# Side-chain replacements in a nanobody designed against beta-galactosidase

Target, beta-galactosidase from Rubinisphaera (possibly a single domain): MTDSNVHRIRLAGPWEFSGVFEPVFPLHICEEWRRIKLPATWQECSEGESGCAFFRRSFNKPTNLTNETIRLVIPATRCTGEVRLNEEVLGAVTGDEPQQFLIAELQPRNLLTIRLYGRMEDQPAGLSTPVVLELVDHE

Starting nanobody, numbered sequentially along the chain: QVQLVETGGGLVQPGGSLRLSCTASGFTSIFLLLTWYRQAPGKQRELVAVIISEDGRTNYTDSVRGRFTISRDNTKNMVYLQMNSLKPEDTAVYYCNVYLNPSWGQGTQVTVSS

The predicted pose of the binder on its target:
């Protein structure tokens, strides 16, 4: 949905991903980041298992900002978790509906991290529609 | 940045017990994969136990299964390792960590000898 006061930037395409899914074995825990393309379903990233998924992406501060309200929008994940920007927690992921997270200040280069915990009994969606940066003009 | 402080190590006889504690500060999420590792002299650090903080599921390396129990207290940002039926081969420096954290604490020494 497009609003004339809102400019939307899709954070689609390449992200980095790391995950630990059922079954969990101590000897097979791999602490490496790999490339993944978002949006992606929980099935695509977890192979249909419950577990912990970590997504991160860098992006540059948009040019020509003035006094826009900046917010991050994520889909209804049906997961629990956390969103972090540049080591600051923006908020918890509750998962029941799409969520918005206000961003007080962007740096020239930003690192966004989304951590999800999905249980298969809750039919997790993951990040199955685009993560969006919204710039809201209030002038 | 996560800061990790391990405590509770010591000298103990074979068959004895110890409880290790880990205080993790600087992390703000309860949705973490928490780990204990150990490193014996001259050996590489090895994974010992893991707990998923969100649902409490655990796993262990075979050499400690049935003897060690990992647990957590999210209200205090604490992770524990209860070690029972200790053997000389359990002698090592024990470290806690969280998944994807490259920084390590000082660890705590466990020595099992008669």
């Amino acid at each position: 949905m497009t609003d004339s006061n809102v400019h939307r930037i899709r954070l689609a395409g390449p992200w980095e991903f790391s995950g630990v899914f059922e079954p969990v074995f101590p000897l097979h825990i791999c602490e490496e980041w790999r490339r993944i393309k978002l949006p992606a379903t929980w099935q695509e990233c977890s192979e249909g298992e419950s577990g912990c998924a970590f997504f991160r992406r860098s992006f540059n501060k948009p040019t020509n900002l003035t006094n826009e309200t900046i917010r991050l929008v994520i889909p209804a994940t049906r997961c629990t978790g956390e969103v972090r920007l540049n080591e600051e927690v923006l908020g918890a992921v509750t998962g029941d509906e799409p969520q918005q997270f206000l961003i007080a200040e962007l740096q020239p280069r930003n690192l966004l991290t989304i951590r999800l915990y999905g249980r298969m009994e809750d039919q997790p969606a993951g990040l199955s529609t685009p993560v969006v940066l919204e710039l809201v003009d209030h002038e | 940045q996560v800061q990790l402080v391990e405590t509770g190590g010591g000298l103990v006889q074979p068959g004895g017990s110890l409880r290790l504690s880990c205080t993790a500060s600087g992390f703000t999420s309860i949705f973490l994969l928490l780990t204990w590792y150990r490193q014996a002299p001259g050996k590489q650090r090895e994974l010992v136990a893991v707990i998923i903080s969100e649902d409490g599921r655990t796993n262990y390396t075979d050499s400690v299964r049935g003897r060690f129990t990992i647990s957590r207290d999210n209200t205090k940002n604490m992770v524990y390792l209860q070690m029972n039926s200790l053997k000389p081969e359990d002698t090592a420096v024990y470290y806690c960590n969280v998944y994807l954290n490259p920084s390590w604490g000082q660890g705590t020494q466990v020595t099992v000898s008669s």

All structures and binding effects described here were computed rather than measured.

## 1. Candidate 1

The replacement Glu54→Asp in CDR2 left predicted affinity about level with the starting design, which remained the template. The shorter acid kept the hydrogen bond to target Thr80 and the contact with target Tyr117. It added a salt bridge to target Arg115, with no evident benefit.

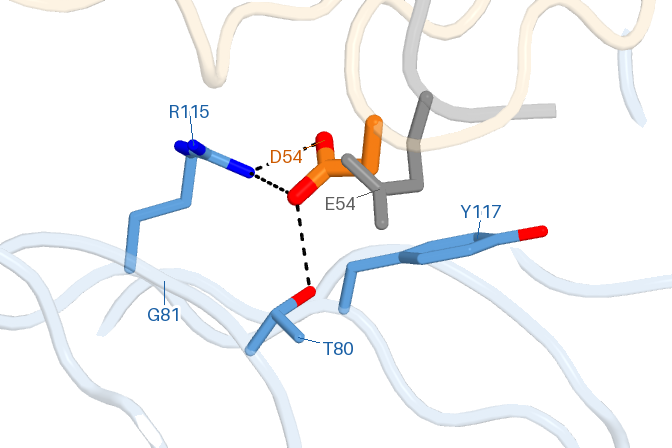
Glu54→Asp near target Thr80, Arg115 and Tyr117, with the old side chain in gray, the new one in orange and target residues in blue. Dashes in these pictures mark polar contacts in a single prediction; the text goes by what most predictions agree on, which may be fewer bonds.

## 2. Candidate 2

Arg57→Lys, also in CDR2, made no appreciable difference to predicted binding and was not retained. Either positive side chain formed a salt bridge with target Glu22, which probably explained the tie. Binder Asn59 lost contact with target Pro26 at little apparent cost.

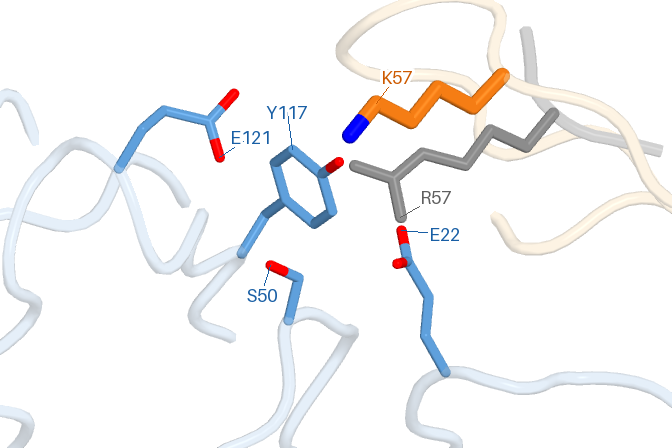
Arg57→Lys beside target Glu22 and Tyr117.

## 3. Candidate 3

Leu33→Val (CDR1), Glu54→Ile (CDR2) and Tyr99→His (CDR3) together produced a predicted gain, and this candidate became the template. Where leucine had touched target Val20, valine lay against target Cys52 and Phe54. Isoleucine gave up the hydrogen bond to target Thr80 but stayed against target Tyr117. Histidine preserved the bond to target Ser18 and exchanged one to the target's Cys30 backbone for one to its Glu31. This comparison alone could not apportion the credit.

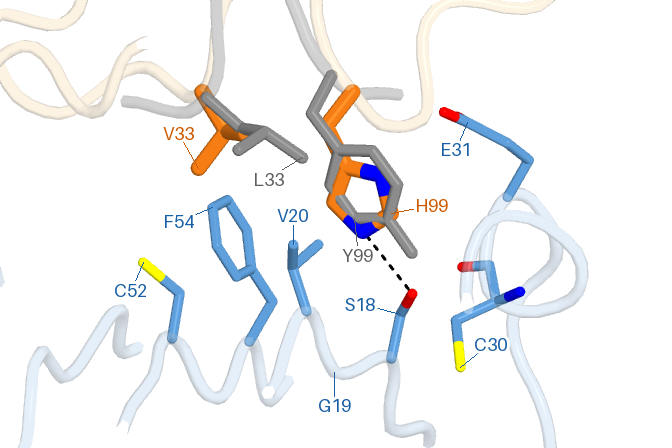
Tyr99→His and Leu33→Val among target Ser18, Val20, Glu31, Cys52 and Phe54.

## 4. Candidate 4

Reverting one position, Val33→Leu, was predicted to weaken binding greatly, so valine stayed. Leucine kept the contacts with target Cys52 and Phe54 and added target Val20, so lost contacts were not the explanation. The larger side chain may have crowded this hydrophobic patch, and the result suggested that valine had contributed to the preceding gain.

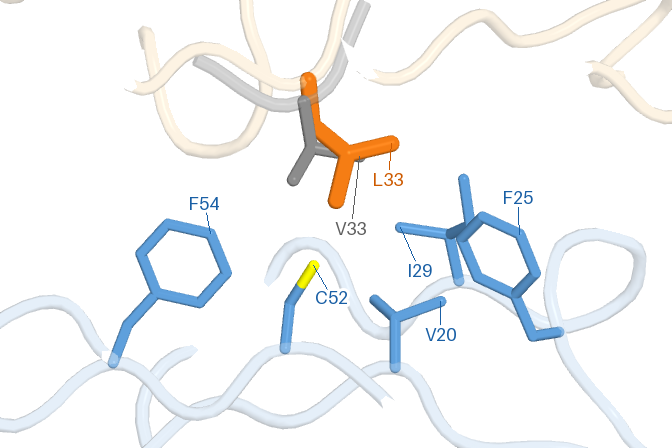
Val33→Leu against target Val20, Cys52 and Phe54.

## 5. Candidate 5

With Leu100→Glu in CDR3, predicted affinity was far lower, and the template stood. Leucine had nestled among target Ser18, Glu31, Glu32, Trp33 and Phe54, its backbone hydrogen-bonded to Glu31. Glutamate kept only the Phe54 contact and formed a salt bridge with target Arg115. Binder Ser29 and Phe31 both lost their hydrogen bonds to that arginine. The new charge pair apparently could not repay these losses.

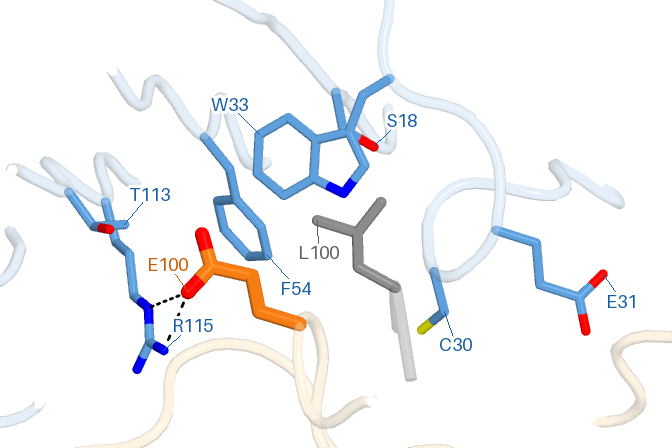
Leu100→Glu near target Glu31, Trp33, Phe54 and Arg115.

## 6. Candidate 6

Thr28→Ser and Ser29→Arg in CDR1, combined with Leu100→Asn, made the nanobody much less likely to bind, by the model, and were discarded. No reliable binding arrangement emerged. In the template, binder Thr28 had hydrogen-bonded to target Arg84, and binder Ser29 to target Glu82 and Arg115. A new arginine near those positive charges, or a polar amide in leucine's site, could each have been responsible.

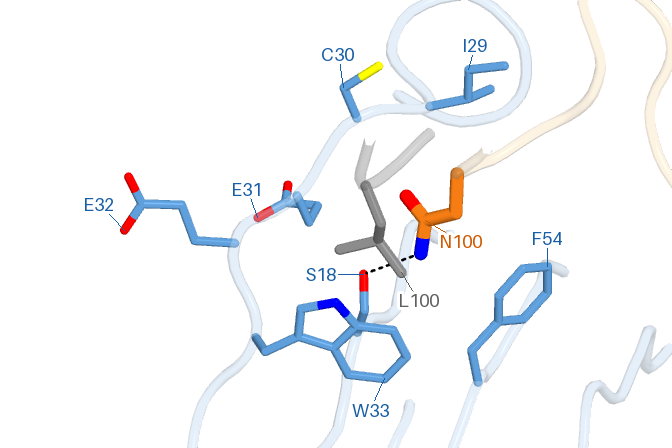
Leu100→Asn with target Ser18, Glu31, Trp33 and Phe54.

## 7. Candidate 7

Ile54→Glu, Asp55→Thr and His99→Tyr came out behind in the prediction and were not kept. Glutamate regained the hydrogen bond to target Thr80, while threonine lost aspartate's bond to target Tyr117. Tyrosine bonded to the target's Cys30 backbone in place of its Glu31. In CDR1, binder Thr28, Ser29 and Ile30 lost bonds to target Arg84, Arg115 and Glu82, respectively, hinting that the disturbance had spread beyond the replaced sites.

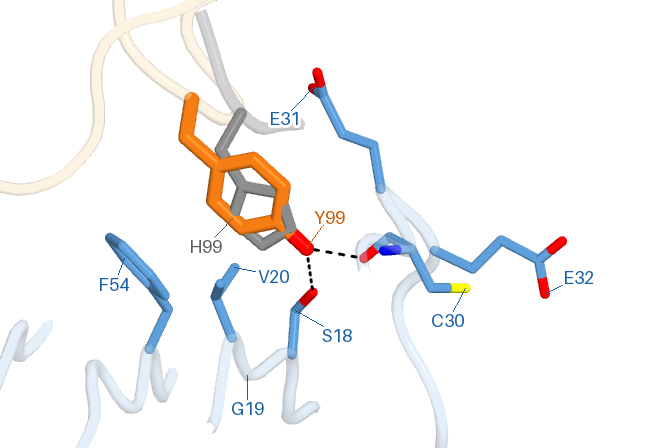
His99→Tyr near target Ser18, Val20, Cys30 and Glu31.

## 8. Candidate 8

Asn59→Gly in CDR2 was essentially neutral for predicted affinity, and the template was unchanged. Asparagine had only grazed target Phe25, and glycine made similarly faint contact with target Val24 and Phe25. This side chain appeared to contribute little.

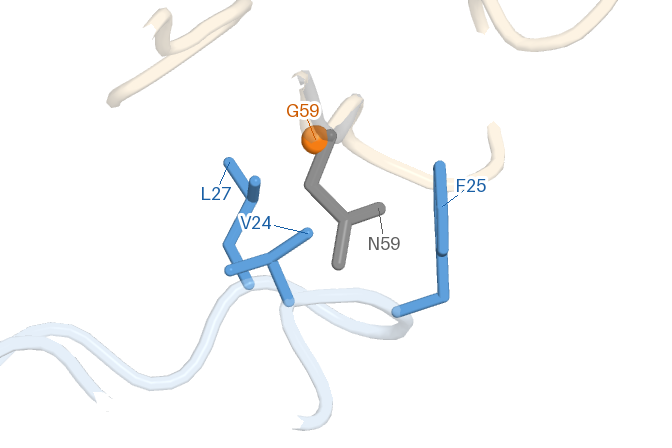
Asn59→Gly near target Val24 and Phe25, with the old binder laid onto the new pose.

## 9. Candidate 9

A large predicted loss followed Ile30→Lys (CDR1) with Ile52→Glu and Arg57→Asn (CDR2), and none was adopted. The model could not place this nanobody with confidence. Previously, the binder's Ile30 backbone had bonded to target Glu82, its Ile52 had rested on target Cys52 and Tyr117, and its Arg57 had engaged target Glu22 and Tyr117. Putting an acid on a nonpolar surface and removing a salt bridge were both plausible causes.

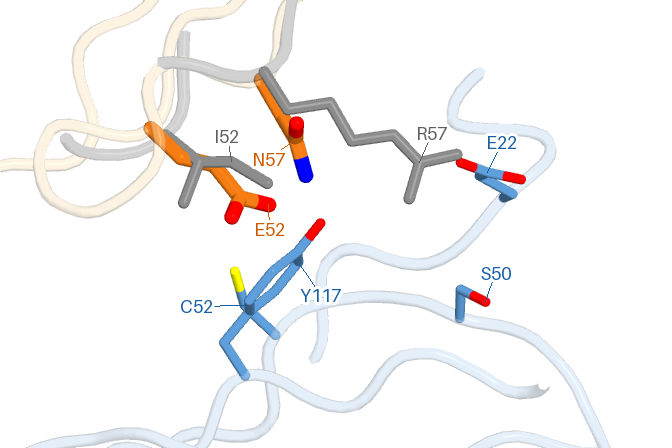
Arg57→Asn and Ile52→Glu near target Glu22, Cys52 and Tyr117, with the variant laid onto the earlier design's pose.

## 10. Candidate 10

Ser29→Met, Ile54→Tyr and Leu100→Phe fell far behind the template in the prediction and were dropped. Methionine made no stable contact in place of serine's hydrogen bonds, while tyrosine still touched target Tyr117. Phenylalanine reached target Cys30 but lost target Glu32 and Phe54, along with the backbone bond to target Glu31. The nanobody shifted, bringing its Asp55 near the like-charged target Glu22. The added bulk may have been too much for the original fit.

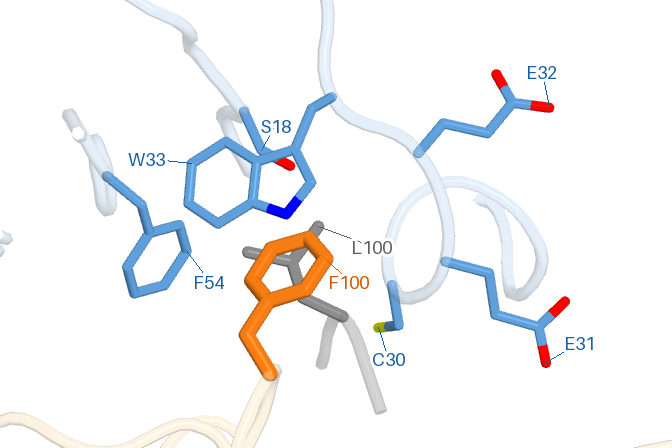
Leu100→Phe among target Cys30, Glu31, Trp33 and Phe54.

## 11. Candidate 11

Phe31→Ile in CDR1 lowered predicted affinity, so the template was retained. Phenylalanine had contacted target Cys52, Arg115, Leu116 and Tyr117, with a backbone hydrogen bond to Arg115. Isoleucine held no consistent contact, perhaps because branching next to the backbone gave it the wrong shape. New contacts from binder Leu32 and Val33 evidently did not compensate.

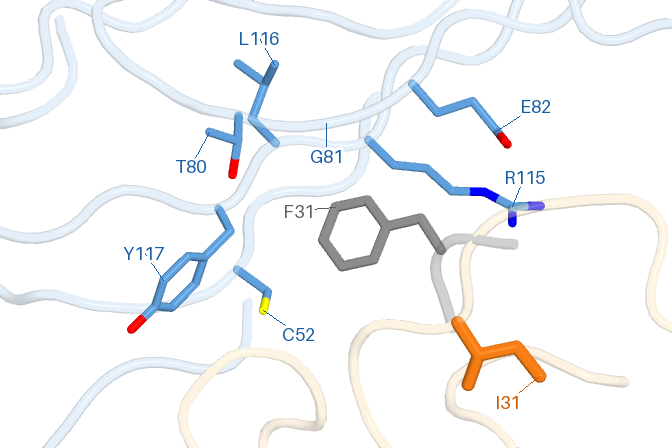
Phe31→Ile beside target Cys52, Arg115, Leu116 and Tyr117.

## 12. Candidate 12

Phe31→Leu was predicted to strengthen binding, and this candidate became the template. Leucine kept the contacts with target Arg115, Leu116 and Tyr117 and reached target Phe54, which binder Val33 no longer touched. The gain came despite losing the target Cys52 contact and the backbone bond to target Arg115. Leucine branches farther from the backbone than isoleucine and is more flexible than an aromatic ring, so it may have fitted better than either.

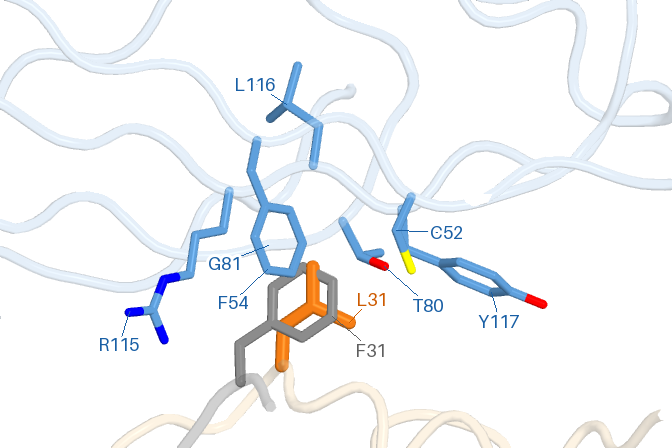
Phe31→Leu beside target Phe54, Arg115, Leu116 and Tyr117.

## 13. Candidate 13

Ser29→Asn, Ile54→Tyr and Leu100→Phe left the nanobody far less likely to bind, by the model, and were set aside. No dependable complex was obtained. The replacements affected serine's bonds to target Glu82 and Arg115 and the nonpolar contacts at binder positions 54 and 100. Both aromatics had also appeared in candidate 10, casting suspicion on them, although binder Ser29 was replaced both times too.

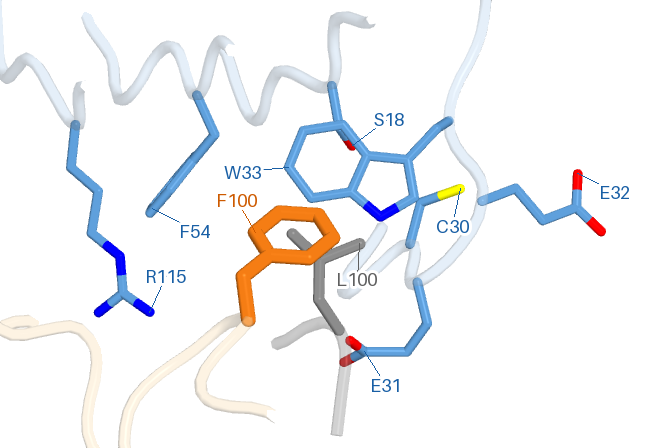
Leu100→Phe with target Ser18, Glu31, Trp33 and Phe54.

## 14. Candidate 14

Val33→Arg caused a large predicted loss and was not carried forward. Valine had sat against target Val20 and Cys52, whereas the arginine variant found no convincing position on the target. A long, charged side chain probably did not suit a hydrophobic site where even leucine had fared poorly.

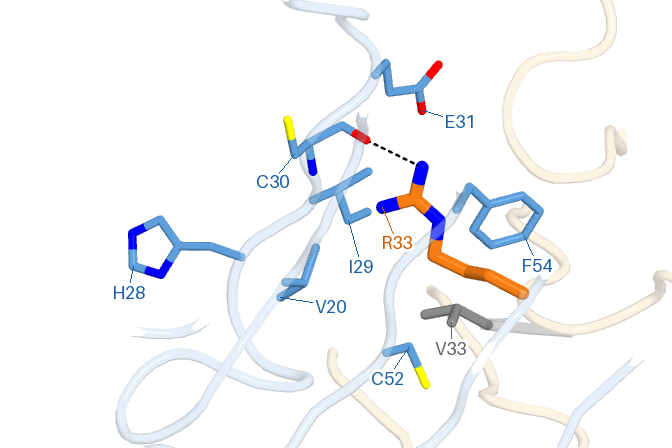
Val33→Arg near target Val20, Cys52 and Phe54.

## 15. Candidate 15

For Thr28→Trp, Asn59→Leu and His99→Tyr, predicted affinity was much lower, and the template stood. The binding geometry was too uncertain to assign new contacts. Threonine had hydrogen-bonded to target Arg84, asparagine had lain against target Phe25, and histidine had bonded to target Ser18 and Glu31. Tyrosine at 99 had been compatible with the starting pose, so the bulky tryptophan was a plausible but unproven cause.

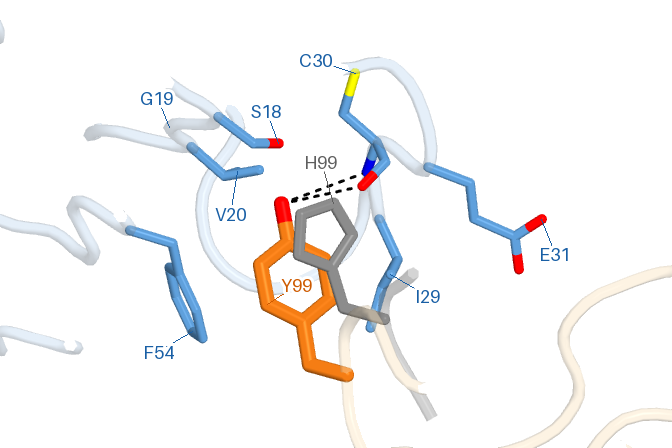
His99→Tyr with target Ser18, Val20, Glu31 and Phe54.

## What the predictions favored

Candidate 12 was the best design overall, carrying Phe31→Leu, Leu33→Val, Glu54→Ile and Tyr99→His. It had a confidently modelled interface and came out far ahead of the starting nanobody in the prediction.

Final sequence: QVQLVETGGGLVQPGGSLRLSCTASGFTSILLVLTWYRQAPGKQRELVAVIISIDGRTNYTDSVRGRFTISRDNTKNMVYLQMNSLKPEDTAVYYCNVHLNPSWGQGTQVTVSS

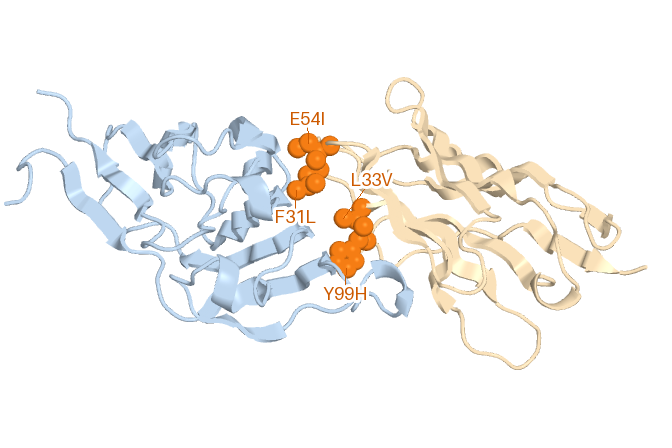
The final complex, with the target in pale blue, the binder in pale orange and side chains that differ from the start as orange spheres.

The predictions favored closely fitting aliphatic side chains on the target surface formed by Val20, Trp33, Cys52, Phe54, Leu116 and Tyr117. Single replacements gave the clearest evidence: on the binder, leucine was preferred to phenylalanine or isoleucine at 31, valine to leucine or arginine at 33, and leucine to glutamate at 100. Binder Ile52 and Ile54 also lay against target Tyr117, though neither was tested alone.

Polar contacts surrounded this core. Binder Thr28 and Ser29 supplied small hydroxyl groups to target Arg84, Glu82 and Arg115, binder Asp55 bonded to target Tyr117, and binder His99 bonded to target Ser18 and Glu31. These positions changed only in combinations, so their individual importance remained uncertain. Either arginine or lysine served at binder position 57, opposite target Glu22, while position 59 tolerated glycine.

The predictions argued against charge at binder positions 33 and 100, extra bulk at 33 and, less certainly, large side chains at 28, 29, 54 and 100. Neither new salt bridge to target Arg115 improved predicted binding, suggesting that fit mattered more here than added charge pairs.